Engineer: The target is the DUF3806 domain-containing protein from Clostridium baratii.

Target sequence: MVEKVIERFNKAEQKEVKTTEDNLQLQMIAFAIQTKRKLENAIDEDIDFSIKSLGHIDEFLESLHKEYIREGSNFDDDLHTGICFRVGAYIGETIRNMIDVNWAMGEDGIPCLEFKSNDGMWNSFPIRKVAKRLSNGEEDNIQGFAITTLEYAKEYV

Starting minibinder: MTIEELANALLDRLAALPDNTSGDDLMQTVLDFVKDNEITKEQTRQVAGVMKERVRLGISGAPQ

The two are predicted to dock like this:
């Protein structure tokens, strides 16, 4: 599952981008905007790039998790990839509202949030977290992920 | 075009995309926009900043 996401992203990157990190910020914002638009009419709560909104999206993802499990190998791979990138981008932009961090390409070709300090670097992977949320359910909830990411980021900001 | 005009134009371009636009096509739309408008590396950063602020404030694709 994650390998298919990596492969699709790598193919797109190979075709289109010579300066991936600068354009990556615009691309991730575009994915995040689609998430807001797709969900704001389906969820009775504000989808406003807040930590609270991640809890509302977790409820949507729980329904989708159940469908993902029910469908098994019949779950559409393109839909899965689309959800992971779009919701992952939304999580990342929610974090970026609260702390100064940029998207970077992870070593596996999946976009991630790169936290730097004078003493080191670590990466947070919202796209991968959505994949885990769909596979594993509430134990991989996205609201908790964002809170934990912000807590660890305090050591690097 | 000003940075604000570029950001609004990209937001409008994204709003016009079909609901079933693939991730690859979305990423390509952004790249094509950057190329078509000859947006520099510095302008890209500035445009991203304006888009992020508009999205955060909830005014992206302002009500028509």
């Amino acid at each position: 599952m994650v390998e298919k996401v990596i492969e699709r992203f790598n193919k797109a990157e190979q075709k289109e981008v010579k300066t991936t990190e600068d354009n990556l910020q615009l691309q991730m914002i575009a994915f995040a905007i689609q998430t807001k638009r797709k969900l704001e009419n389906a969820i009775d709560e504000d989808i406003d790039f807040s930590i609270k909104s991640l809890g509302h999206i977790d409820e949507f993802l729980e329904s989708l998790h159940k469908e993902y499990i029910r469908e098994g190998s019949n779950f559409d791979d393109d839909l899965h990839t689309g959800i992971c990138f779009r919701v992952g981008a939304y999580i990342g932009e929610t974090i970026r509202n609260m702390i100064d961090v940029n998207w970077a390409m992870g070593e596996d070709g999946i976009p991630c949030l790169e936290f730097k300090s004078n003493d080191g670097m670590w990466n947070s992977f919202p796209i991968r977290k959505v994949a885990k949320r769909l596979s594993n359910g509430e134990e991989d909830n996205i609201q908790g992920f964002a809170i934990t990411t912000l807590e660890y980021a305090k050591e690097y900001v | 075009m000003t940075i604000e005009e570029l950001a609004n134009a990209l937001l409008d371009r994204l709003a016009a995309l079909p609901d079933n636009t693939s991730g690859d096509d979305l990423m390509q739309t952004v790249l094509d926009f950057v190329k078509d408008n000859e947006i520099t590396k510095e302008q890209t950063r500035q445009v991203a900043g304006v888009m992020k602020e508009r999205v955060r404030l909830g005014i992206s694709g302002a009500p028509q």

Analyst: Every structure and outcome here is a computational prediction, unconfirmed by experiment.

Engineer: Is the binder's K52W variant predicted to bind worse than the starting sequence?

Analyst: Yes, far worse. The lysine lies against the target's R96 and, despite their like charges, hydrogen-bonds to its backbone. Tryptophan touches target N97 instead. Its rigid ring probably cannot replace a flexible, polar side chain here.

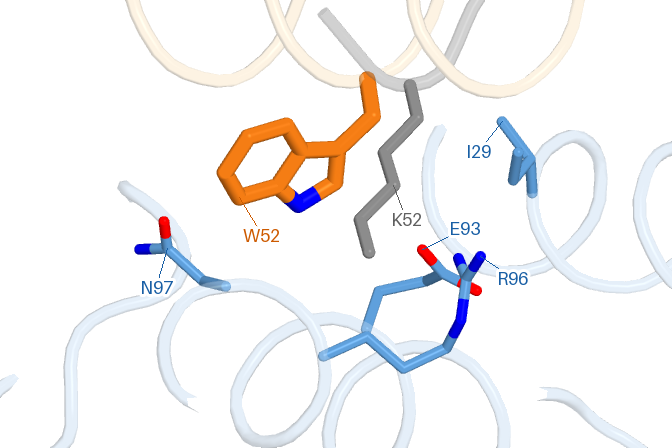
K52W near target I29, E93, R96 and N97, with the old side chain gray, the new one orange and target residues blue. The close-ups each come from a single predicted structure, whose polar contacts are dashed; only those that persist from model to model count as bonds in the text.

Engineer: How does V34A affect the modelled bound state?

Analyst: It stabilises it, so A34 enters the parent sequence. Both side chains only graze target N23 and L26, but binder I39 and V47 now reach that leucine, and binder A48 meets target I29. The smaller residue may let its neighbours settle closer.

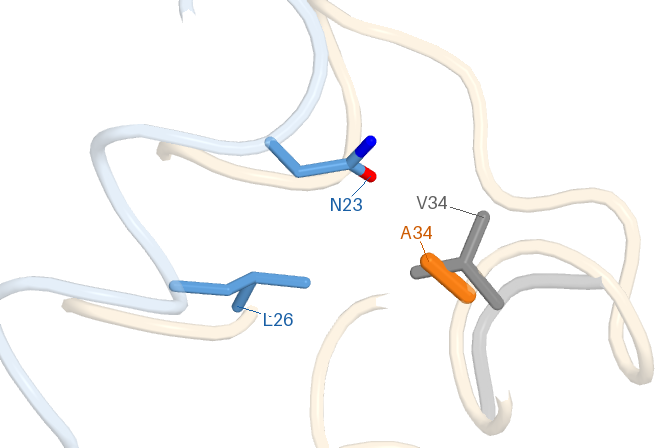
V34A beside target N23 and L26.

Engineer: Is D24M/S60D expected to bind less well than the parent sequence?

Analyst: No, better, and both mutations carry forward. Binder D24 scarcely reaches target R8 and K15, whereas methionine rests on target A12. In the binder's loop, D60 adds a salt bridge to target R37 where serine has no lasting contact. Either could explain the gain.

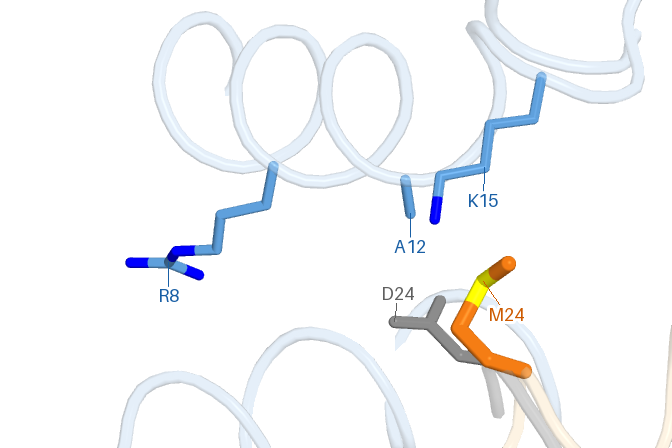
D24M with target R8, A12 and K15.

Engineer: What's the predicted effect of L14F on binding?

Analyst: Negative. Both residues contact target A30 from the first helix, but binder M27 loses its backbone hydrogen bond to target Q27. The larger ring may nudge the second helix out of place.

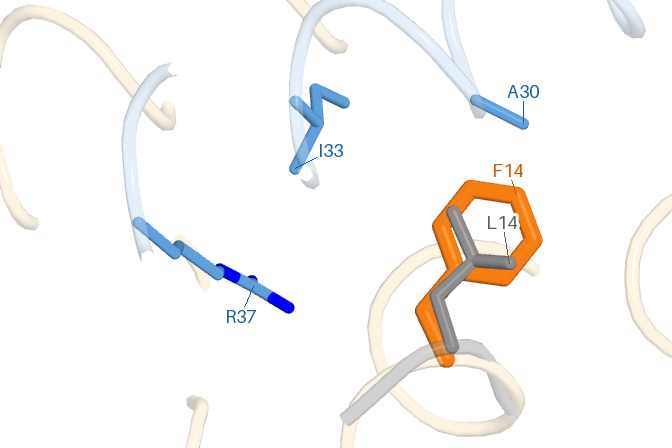
L14F facing target A30, I33 and R37.

Engineer: Which way does predicted binding move with I39V?

Analyst: Neither way appreciably, so the parent sequence stands. The shorter loop residue largely withdraws from target L26, while binder L10 gains contact there, perhaps compensating.

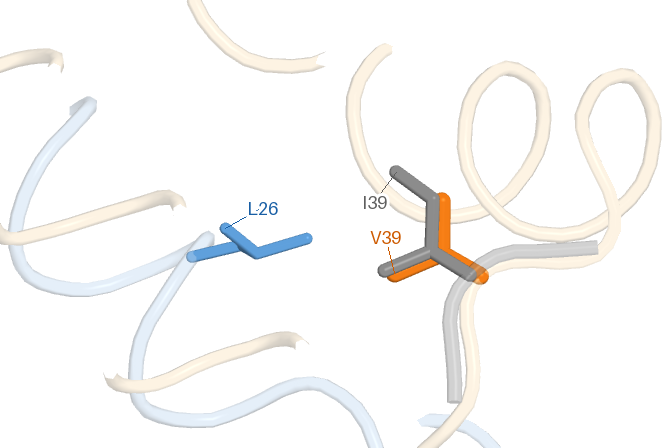
I39V next to target L26.

Engineer: Is K41A worse in predicted binding than the parent sequence?

Analyst: Yes, much worse. Alanine still touches target D22, but removes a positive charge beside that acid, a plausible cause. Binder R45 also loses its hold on target N102.

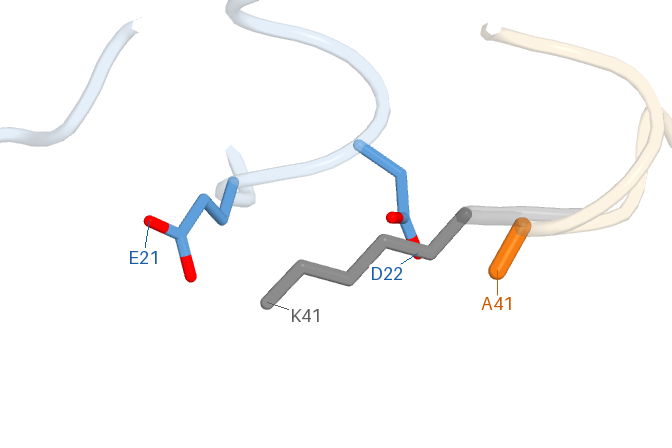
K41A near target E21 and D22.

Engineer: How would you characterise the impact of A48F on the modelled complex?

Analyst: It is strongly destabilised. Alanine sits against target I29, and there is probably no room for a phenyl ring. The variant has no reliable pose, so its contacts cannot confirm that.

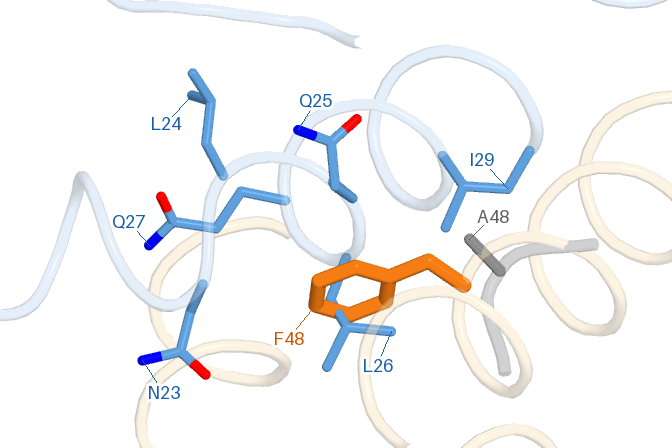
A48F laid onto the earlier design's pose, near target Q25, L26 and I29.

Engineer: Does R45K bind less well in the predictions?

Analyst: No, about as well, and it isn't kept. Lysine preserves arginine's salt bridge to target D100 and contact with target N102. The hydrogen bond to N102 goes, suggesting it is dispensable.

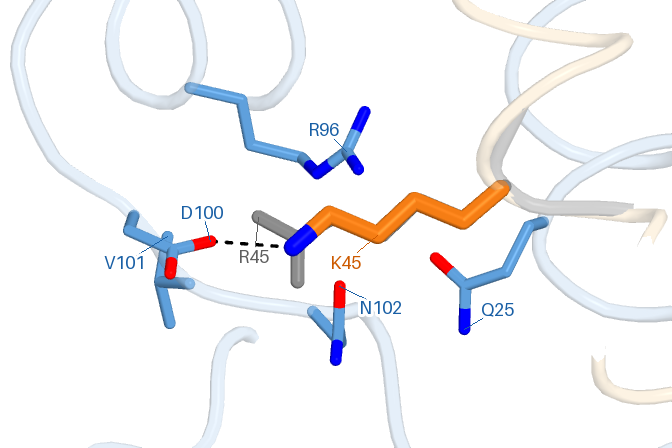
R45K among target R96, D100 and N102.

Engineer: What's the computed effect of K41A/A62T on binding?

Analyst: Strongly negative. Binder A41 again touches target D22 without a complementary charge, and T62 gives up alanine's faint contact with target R37. K41A alone is already very costly, so it probably accounts for the drop.

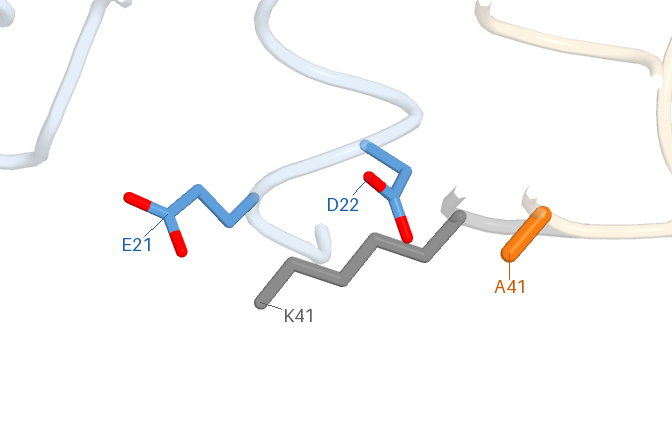
K41A, from K41A/A62T, beside target E21 and D22.

Engineer: In which direction does A15V/K41L take predicted binding?

Analyst: Sharply downward. Binder position 15 only brushes target R37 either way. Leucine, like lysine, contacts target D22, so together with K41A this suggests that bulk cannot replace the charge, although A15V may contribute.

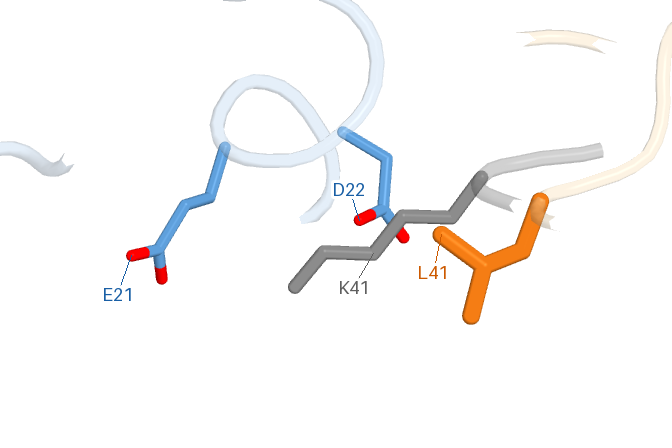
K41L with target E21 and D22.

Engineer: Is T44Y/R56I predicted to be worse than the parent sequence?

Analyst: Yes, far worse. Threonine touches target L26, and tyrosine extends that to target D22 and N23, but binder I39 comes off that leucine. Binder position 56 keeps its contact with target F49. Crowding by the ring or losing arginine's charge could be responsible.

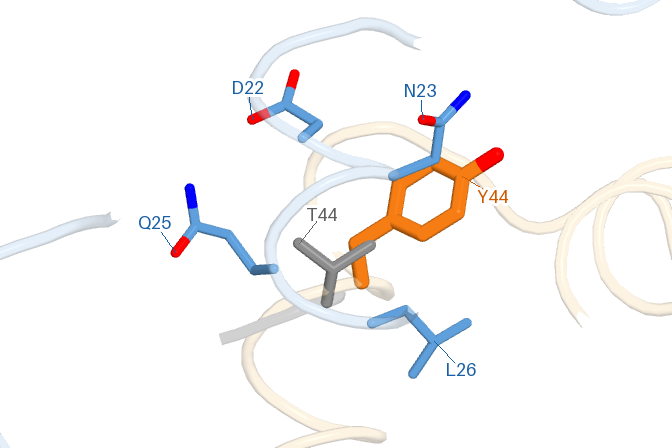
T44Y alongside target D22, N23, Q25 and L26.

Engineer: What does L26V/A48S do to the modelled bound state?

Analyst: It destabilises it. Shortening the binder's L26 keeps target F31 and Q34 in reach but loses target A30. Binder S48 adds target Q25 while bringing a hydroxyl beside the target's hydrophobic I29. Either mutation could impair nonpolar packing.

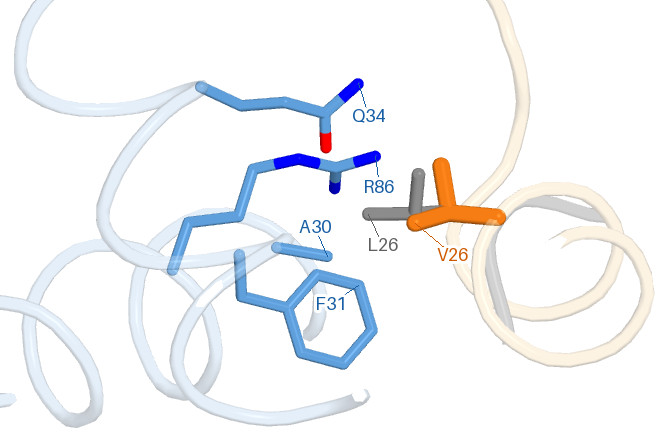
Binder L26V with target A30, F31, Q34 and R86.

Engineer: Is R45K/V55L expected to bind less well?

Analyst: Yes, much less well. Leucine retains valine's contact with target I33 but loses target K36, and binder M51 slips off I33. R45K is neutral alone, which points toward V55L, though here position 45 also lets go of target D100 and N102.

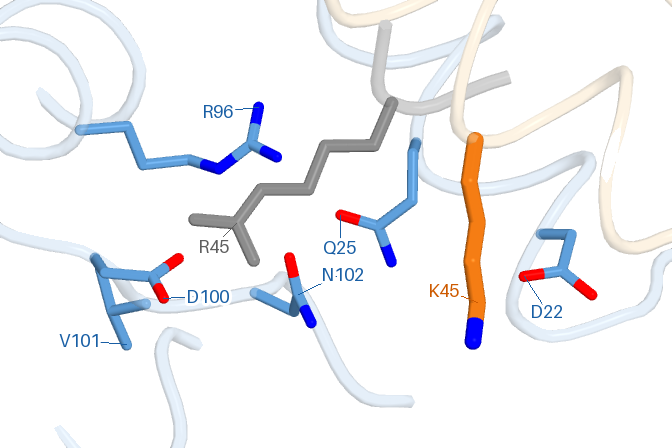
R45K, from R45K/V55L, near target D22, R96, D100 and N102.

Engineer: Briefly, what's the predicted effect of A34K/V55L?

Analyst: Very negative. Binder K34 hydrogen-bonds to target N23, which alanine only skims, while binder L55 trades target K36 for F49, and the pose shifts. Both V55L trials fare badly, but this one also enlarges a position where shrinking helps, so the cause is uncertain.

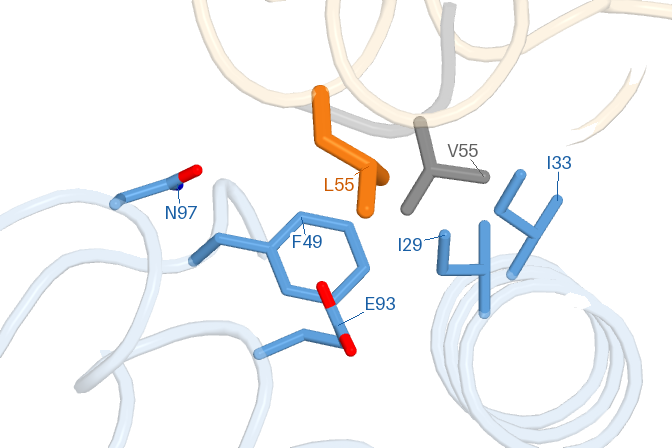
V55L near target I29, I33 and F49, with the old binder laid onto the new pose.

Engineer: Which way does computed binding go with Q28R/M51V?

Analyst: Steeply downward. Arginine forms a salt bridge to target E16 where glutamine has no stable partner, but valine hardly reaches target I29 and I33, which methionine covers. The lost hydrophobic packing may outweigh the new charge pair, though neither is tested alone.

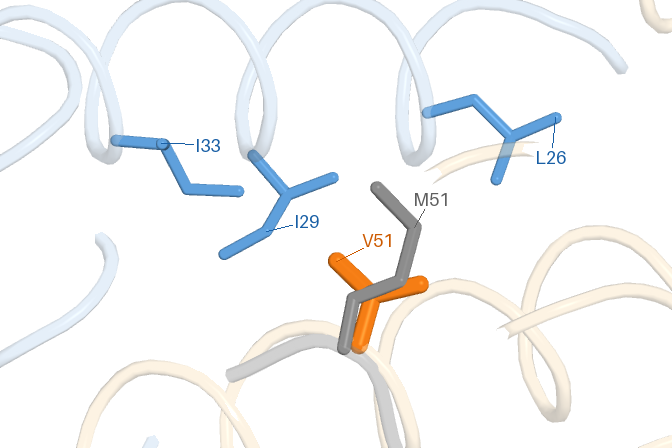
M51V facing target L26, I29 and I33.

Engineer: Is I39V/M51L worse in predicted binding than the parent sequence?

Analyst: No, it's better, and both are kept. Binder V39 leaves target L26, while binder L51 holds target I33 and exchanges I29 for A30. The binder repositions, bringing its L10 onto target L26 and its L11 onto target A30 and I33, at the cost of backbone hydrogen bonds to target K38 and R86. I39V alone is neutral, so M51L probably drives the gain, perhaps because leucine has the reach that valine lacks.

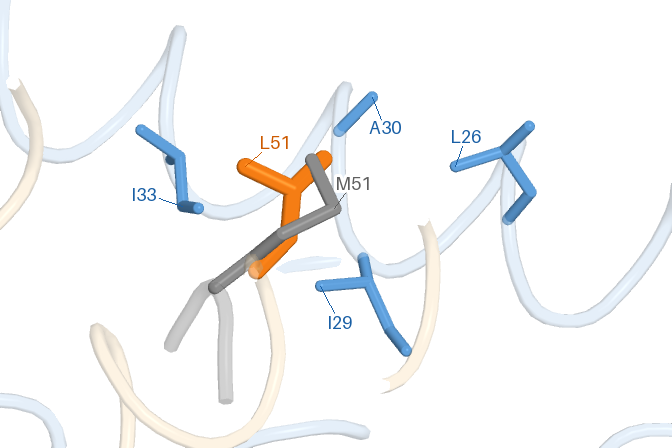
M51L among target L26, I29, A30 and I33.

Engineer: How does D60S affect the modelled bound state?

Analyst: It is essentially unaltered, and D60 stays. Serine gives up the salt bridge to target R37 and contact with target I33, but lies against K36 and R37, with a backbone hydrogen bond to the latter. These may offset the loss.

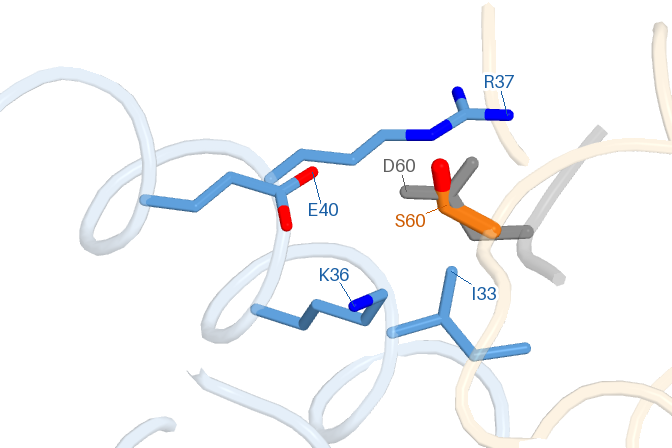
D60S near target I33, K36, R37 and E40.

Engineer: Is L10I/L11V predicted to bind less well?

Analyst: No, about equally well, and neither mutation is kept. Binder I10 loses target L26, and binder V11 loses target A30 while retaining I33 and R37. A new salt bridge from binder D12 to target R37 may compensate.

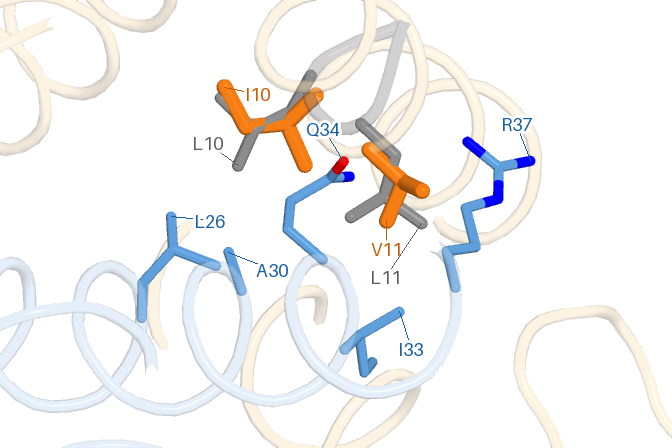
L10I/L11V with target L26, A30, I33 and R37.

Engineer: Which design is best overall?

Analyst: D24M/V34A/I39V/M51L/S60D, which has a confidently modelled interface and is predicted to bind far better than the start.

Its sequence: MTIEELANALLDRLAALPDNTSGMDLMQTVLDFAKDNEVTKEQTRQVAGVLKERVRLGIDGAPQ

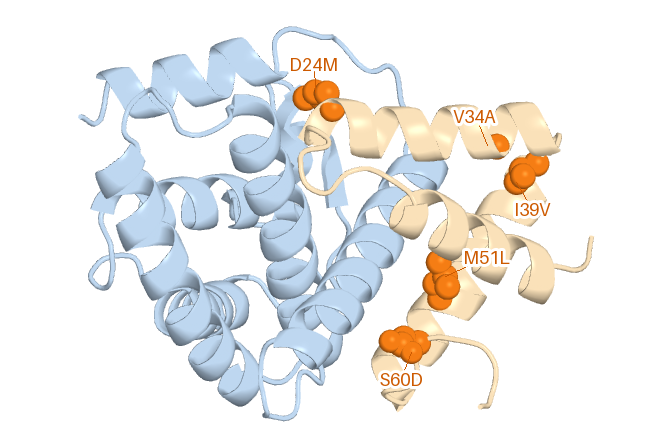
The whole final complex, with the target pale blue, the binder pale orange and side chains that differ from the start as orange spheres.

Engineer: What does this target want from a binder?

Analyst: The predictions favor aliphatic side chains along the target helix bearing L26, I29, A30, F31 and I33. Binder L10, L11, L14, L26, M27, V30, L51 and V55 supply them, with alanine preferred at binder positions 34 and 48. Around that core, binder M24 meets target V17 and F85, and binder D19, R45, K52 and D60 pair with target K38, D22, E93 and R37, respectively, though the last pair appears replaceable.

They also favor keeping binder K41, even though it makes no steady contact in the final pose. They disfavor aromatic rings at binder positions 14, 48 and 52. Less certainly, since the evidence comes from paired mutations, they argue against tyrosine at 44, leucine at 55 and shortening 26 or 51 to valine.